The target is the DNA repair protein RadC from Hydrobacter penzbergensis, or possibly one domain of it. Its site combines a hydrophobic patch, basic side chains and an acidic stretch near the C-terminus.

Target sequence: MGQKLLRNDWNIVSEVELVYKSKMKASERPQLKQIIDVVEFLKQNWDANRIELLEQFKVILMNRSLRVLGIYEVSSGGVSGTMVDPKLIFMAALKMNANTLILAHNHPSGNPEPSEADKKVTQKIKDAANLLDMRLVDHIILTTEGFYSFADEGLL

Starting design, a 91-residue minibinder: MLKESDYQFLKALGLSPELREQFKANEKYIFKRLENELKENGVPESYYEEVGKRVRKRFAEIMKELNRDVDFVEARDIVQKIIDEEIEKLQ

The two are predicted to dock like this:
Amino acid sequence: MGQKLLRNDWNIVSEVELVYKSKMKASERPQLKQIIDVVEFLKQNWDANRIELLEQFKVILMNRSLRVLGIYEVSSGGVSGTMVDPKLIFMAALKMNANTLILAHNHPSGNPEPSEADKKVTQKIKDAANLLDMRLVDHIILTTEGFYSFADEGLL
Amino acid sequence: MLKESDYQFLKALGLSPELREQFKANEKYIFKRLENELKENGVPESYYEEVGKRVRKRFAEIMKELNRDVDFVEARDIVQKIIDEEIEKLQ
């Protein structure tokens, strides 16, 4: 009895998969040189069938030349107040040798304005990026009709 | 909100069409960032228009001098430095 107790419960963690949403040849990686390039890239890499249904939080990982290394969904979903774990963001960023990050999420309601929770998580990720010599350059809130840029609105 | 006529100075400075579009792509950042910085530093609103014109002119002049593409990250760094210098002049 109990001879197969190889682990205790605090050592058992949920399995997390980082999903790459687009395949790009290394020589053809998109370069996001202006904010409109970022918004267009996000729309191409966001499921139009879900943008009005549930909140998803993603990170764009880039090199210093602003070429995309990947785009990853980092929330594992909740109905609201999407849970964002900074460790998932920076684990992906370190594996890809990323230098520059853009956060993105959608508001199914169609209201692009950030919540206080959005502002708090943005600041937390910004501070963490700085400690790792990376740079969070924007946070985009996407809706079907438009977008909100934290940096363009003076919050970053 | 700036009208197209408010951007005529870009042509007078000799910016290429591509550089003029890059300037316009970053203008919202300039306006919002400057307004926040002026407010935080206690600058009276009567100065906002004049300071805004100087910041935009200085940014356009730097873009002309560089004479190359300026991505939004570099543009924002340049603008922030200009704003910091202009606020320091007001103190």
């Amino acid at each position: 009895m109990g001879q197969k107790l190889l682990r205790n419960d605090w050592n058992i963690v949920s399995e997390v998969e980082l999903v790459y949403k687009s395949k790009m040849k290394a020589s053809e990686r998109p370069q996001l040189k202006q904010i409109i390039d970022v918004v267009e890239f996000l729309k191409q890499n966001w499921d139009a069938n879900r943008i009005e249904l549930l909140e998803q939080f993603k990170v764009i990982l880039m090199n210093r030349s602003l070429r995309v290394l990947g785009i990853y969904e980092v929330s594992s979903g909740g109905v609201s107040g999407t849970m964002v774990d900074p460790k998932l963001i920076f684990m992906a960023a370190l594996k890809m040798n990323a230098n520059t990050l853009i956060l993105a999420h959608n508001h199914p309601s169609g209201n692009p304005e950030p919540s206080e929770a959005d502002k708090k998580v943005t600041q937390k990720i910004k501070d963490a990026a700085n400690l790792l010599d990376m740079r969070l350059v924007d946070h985009i809130i996407l809706t079907t009709e438009g977008f909100y840029s934290f940096a363009d609105e003076g919050l970053l | 909100m700036l009208k197209e006529s408010d951007y005529q100075f870009l042509k007078a400075l000799g910016l290429s069409p591509e550089l003029r579009e890059q300037f316009k792509a970053n203008e919202k950042y300039i306006f919002k960032r400057l307004e926040n910085e002026l407010k935080e530093n206690g600058v009276p609103e009567s100065y906002y228009e004049e300071v805004g014109k100087r910041v935009r002119k200085r940014f356009a002049e730097i873009m002309k001098e560089l004479n190359r593409d300026v991505d939004f990250v570099e543009a924002r760094d340049i603008v922030q430095k200009i704003i910091d210098e202009e606020i320091e002049k007001l103190q």

Binder helix 2 faces target A151 to G154. Binder helix 4 and the loop before it cover target K33, Q34, L66 and V137. All structures and outcomes here come from computation, and none has been confirmed by measurement. Each trial is compared with the parent, the best design so far.

When F72I and D77Y are modeled together in trial 1, the complex is destabilized. On helix 4, binder F72 rests against target K33, Q34, V38, L66 and V137. Isoleucine keeps the backbone hydrogen bond to K33 but packs only against K33 and I35. Tyrosine gives up the salt bridge from binder D77 to target R135. Either loss could contribute, and neither change is kept.

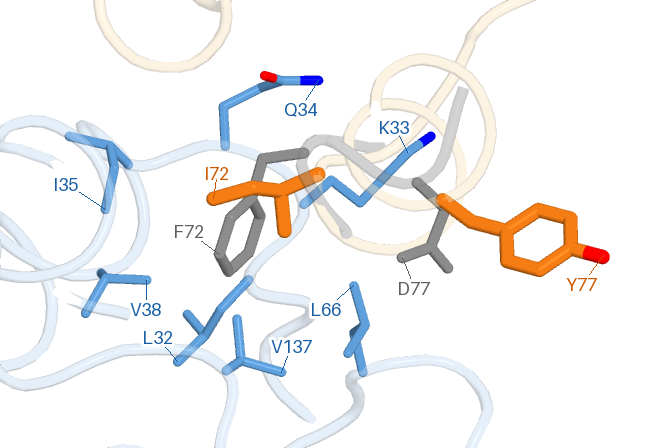
F72I and D77Y near target K33, I35, L66 and V137, with old side chains in gray, new ones in orange and target residues in blue. These views use one predicted model apiece and draw its polar contacts as dashes; the text goes by what most predictions agree on, which may be fewer bonds.

Once R33N is in the sequence, in trial 2, predicted affinity is far lower. Binder R33, on helix 2, only grazes target G154 and L156, yet the variant has no reliable bound position. Such light contacts do not explain so large a loss.

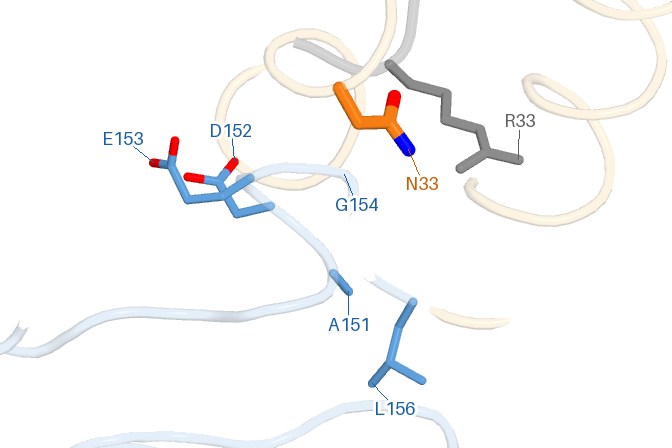
R33N beside target A151 to G154 and L156.

In trial 3, K32D and R33M severely compromise predicted affinity. Binder K32, on helix 2, lies against target D152 and E153 and forms a salt bridge with E153. The variant cannot be placed with confidence. Aspartate would plausibly repel those acids, but losing binder R33 may be enough by itself.

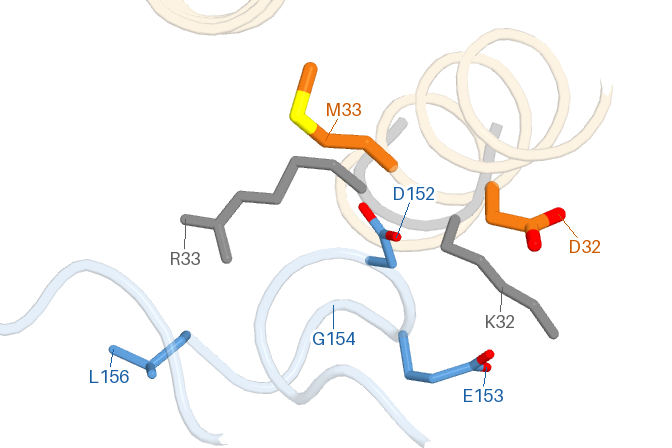
K32D and R33M laid onto the parent's pose, with target D152, E153, G154 and L156.

If the binder takes on N36D and F72W, as in trial 4, its engagement is expected to be badly impaired. Binder N36, on helix 2, skims target E153 and G154, so aspartate would bring like charges together, while tryptophan may crowd the patch beneath binder F72. No dependable complex emerges, and the effects cannot be separated.

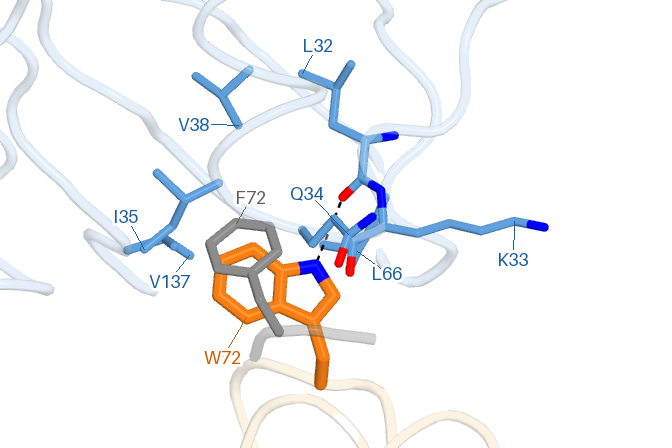
F72W among target K33, Q34, V38, L66 and V137.

The computed verdict on R76K with D77G, trial 5, is essentially unchanged binding. Binder R76, on helix 4, hydrogen-bonds to the target V137 backbone, touches A151 and forms salt bridges with D138 and D152. Lysine retains the hydrogen bond and the A151 contact but not the bridges, and glycine drops the bridge to target R135. These ion pairs appear dispensable here, though new contacts from binder Y29 and R33 to target G154 may compensate. The parent stays.

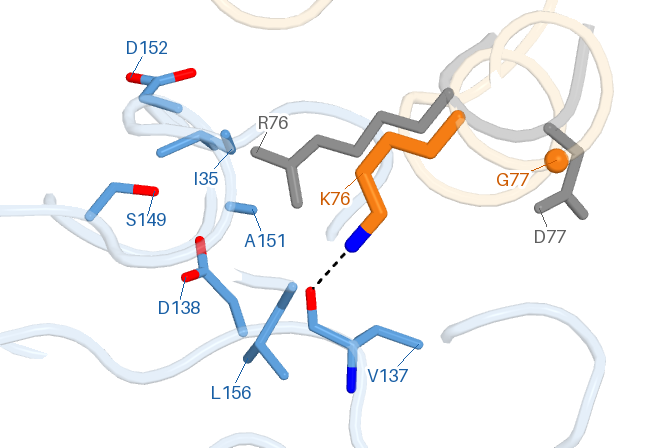
R76K and D77G with target V137, D138, A151 and D152.

When R33G and F72M are modeled in trial 6, the complex is strongly destabilized. There is no trustworthy structure to show whether methionine takes over the phenylalanine's packing. Replacing binder R33 alone has already caused a similar loss, so this says little about methionine.

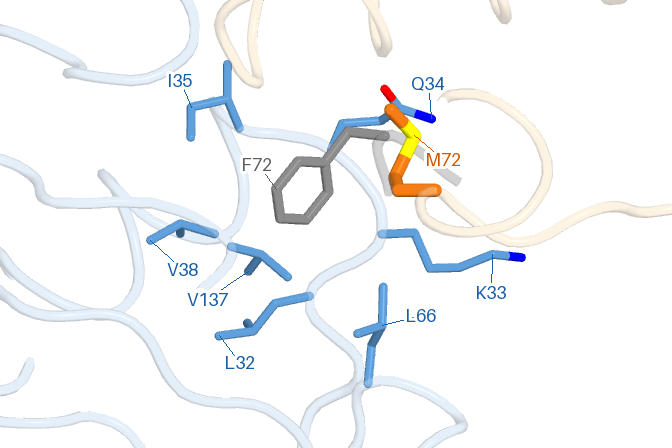
F72M laid onto the parent's pose, near target K33, I35, V38 and V137.

With R76F in the sequence, in trial 7, affinity is predicted to be much lower. The binder finds no well-defined placement. Phenylalanine's side chain can neither donate a hydrogen bond to the target V137 backbone nor complement the nearby acids. Since lysine is tolerated, the position seems to need a positively charged donor.

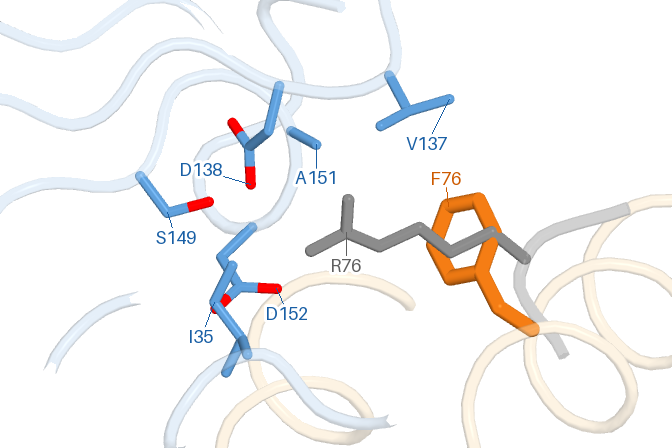
R76F laid onto the parent's pose, facing target V137, D138 and D152.

The V70I change of trial 8 spares predicted affinity. This binder loop residue holds target Q34 through a backbone hydrogen bond, which isoleucine preserves, so the extra carbon probably matters little. The links from binder N26 to target Q34 and binder D69 to target K33 lapse without evident cost. The change is not carried forward.

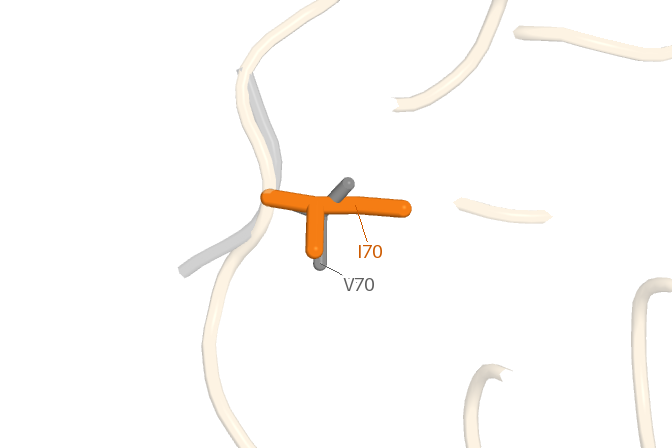
V70I, with no target residue close enough to be drawn.

If the binder takes on F72L and R76E, in trial 9, its predicted engagement is greatly impaired. No convincing bound arrangement remains. Leucine offers less surface to the hydrophobic patch, and glutamate puts a negative charge where arginine pairs with target D138 and D152. The charge reversal is a likely cause, but it is not tested alone.

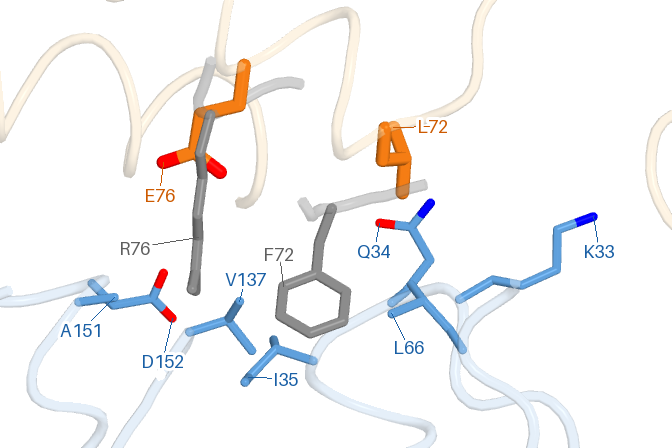
F72L and R76E laid onto the parent's pose, with target K33, L66, V137 and D152.

The verdict on Y29H, trial 10, is improved binding in the prediction. On helix 2, tyrosine leans on target A151, whereas the smaller histidine meets target I35 and D152. Binder F72 also gains target I35 while leaving V38 and L66, and binder R76 gains packing on target V137 but loses its bridge to D138. The smaller ring may let both helices settle more favorably. This variant becomes the parent.

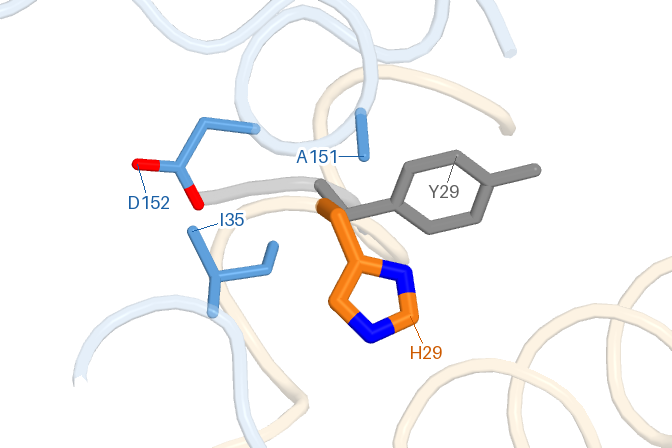
Y29H beside target I35, A151 and D152.

When K28L is modeled on this parent in trial 11, the complex is sharply destabilized. Binder K28, on helix 2, lies along target D152 and forms a salt bridge with E153, while leucine makes no lasting contact. A new hydrogen bond from binder H29 to target D152 does not make up for it. This acidic edge appears to favor a positive partner.

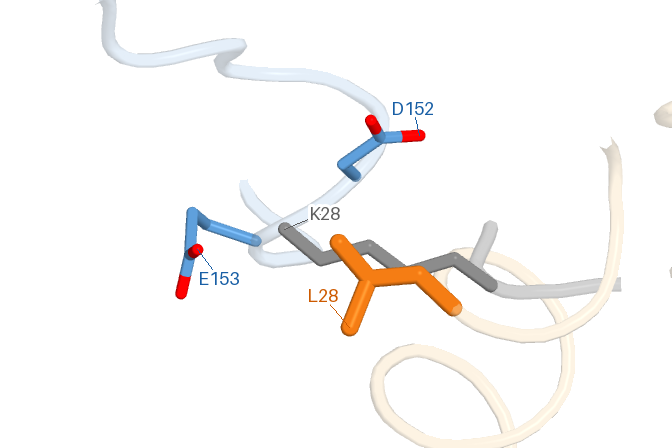
K28L opposite target D152 and E153.

Once K32I is in the sequence, in trial 12, computed affinity is lower. Isoleucine still touches target E153 but cannot form the lysine's salt bridge, and binder K28 loses its contact with target D152. Nonpolar packing again seems a poor substitute for charge.

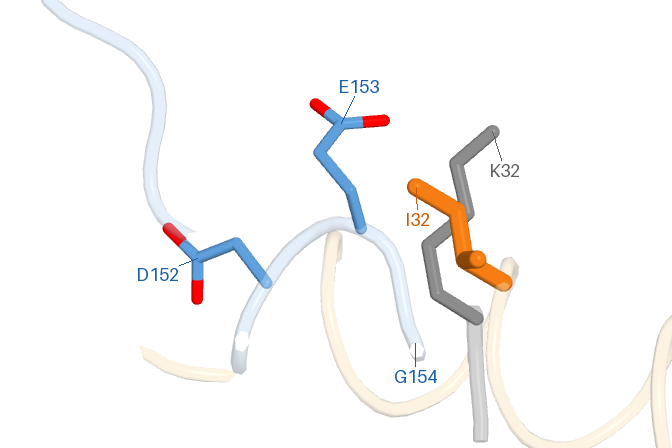
K32I next to target D152, E153 and G154.

In trial 13, Q22N and N26F heavily compromise predicted affinity. Both sit on helix 2, where binder Q22 has no consistent target contact and N26 only brushes target Q34. The variant has no reliable docked position, which those sparse contacts do not explain.

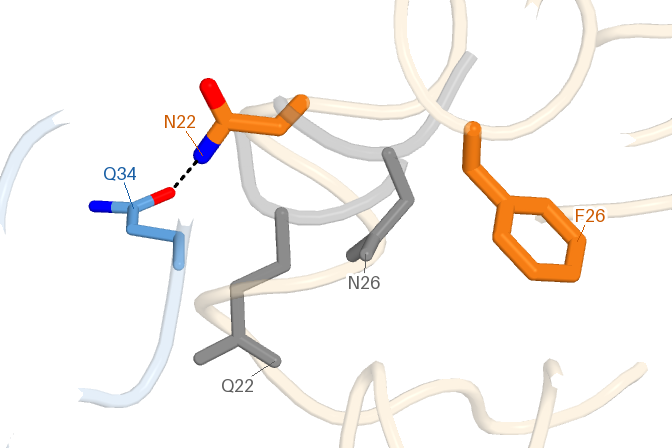
Q22N and N26F with target Q34.

If the binder takes on N26F and D77E, as in trial 14, its engagement is expected to be impaired. Phenylalanine settles against target Q34, while binder A25 loses its contact there. Glutamate keeps the aspartate's charge, but the salt bridge to target R135 fades to a glancing touch. Neither change is isolated, and neither is kept.

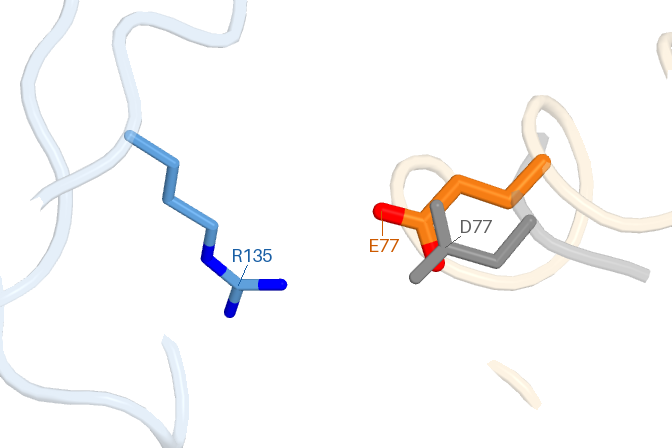
D77E beside target R135.

The computed verdict on D71E, trial 15, is greatly reduced binding. In the loop before helix 4, aspartate and glutamate both sit against target K33 and L66. The lost contact between binder A25 and target Q34 hardly accounts for the size of the drop. The loop may depend on the shorter side chain, as aspartate often caps the start of a helix.

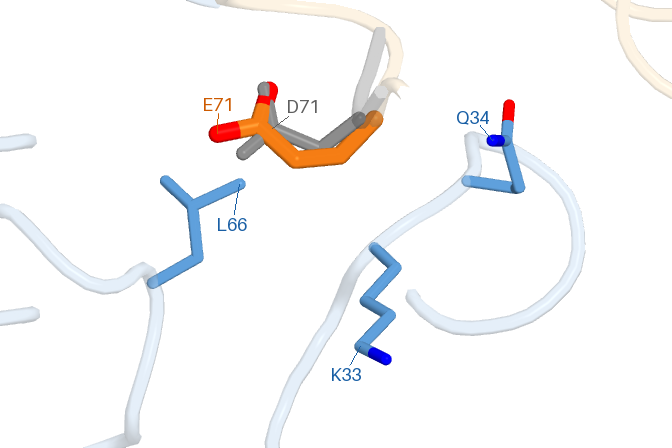
D71E with target K33, Q34 and L66.

When N36H and F72M are modeled in trial 16, the complex is stabilized. Histidine gives up the hydrogen bond that binder N36 makes to the target G154 backbone in this parent, and only lightly meets G154 and L155. Methionine keeps the backbone hydrogen bond to target K33 and the packing on K33, Q34, I35 and V137, and adds V38. Binder R76 also regains its bridge to target D138. A flexible side chain may fit the patch better, but the credit belongs to the pair, and both are kept.

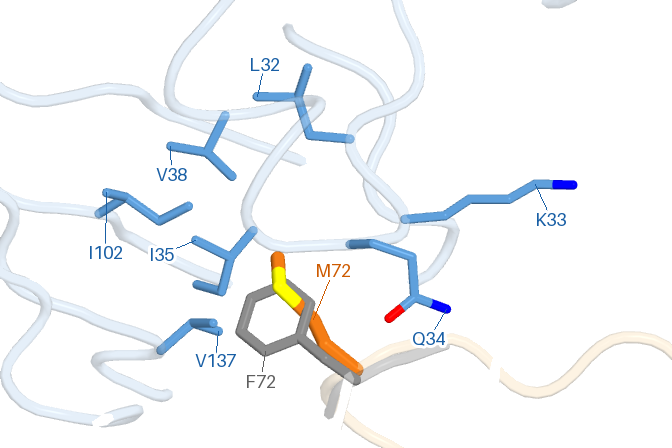
F72M among target K33, Q34, I35, V38 and V137.

The best design carries Y29H, N36H and F72M, and is predicted to bind far better than the start, with a confidently modeled interface.

Final sequence: MLKESDYQFLKALGLSPELREQFKANEKHIFKRLEHELKENGVPESYYEEVGKRVRKRFAEIMKELNRDVDMVEARDIVQKIIDEEIEKLQ

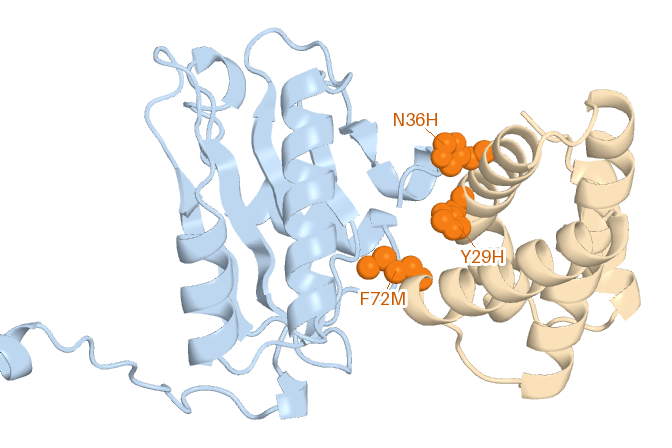
The whole final complex, with the target in pale blue, the binder in pale orange and side chains that differ from the start as orange spheres.

The predictions favor a binder that covers the hydrophobic patch and brings positive charge to the acidic stretch. At the patch, binder position 72 bonds to the target K33 backbone and lays a nonpolar side chain across I35, V38 and V137, with binder V73 packing alongside. Phenylalanine serves at 72, and methionine paired with H36 does better. Isoleucine, leucine and tryptophan appear only in unfavorable pairs, so their own effects are uncertain. Toward the target's acids, the predictions favor lysine at binder 28 and 32, histidine over tyrosine at 29, and arginine or possibly lysine at 76.

They also favor keeping binder R33 and D71, which matter more than their contacts suggest. Position 70 tolerates isoleucine, and the D77 salt bridge can be spared in at least one combination. The changes to avoid are nonpolar replacements for binder K28, K32 or R76 and, on the weaker evidence of paired changes, phenylalanine at 26 and new acids facing target D138, D152 or E153.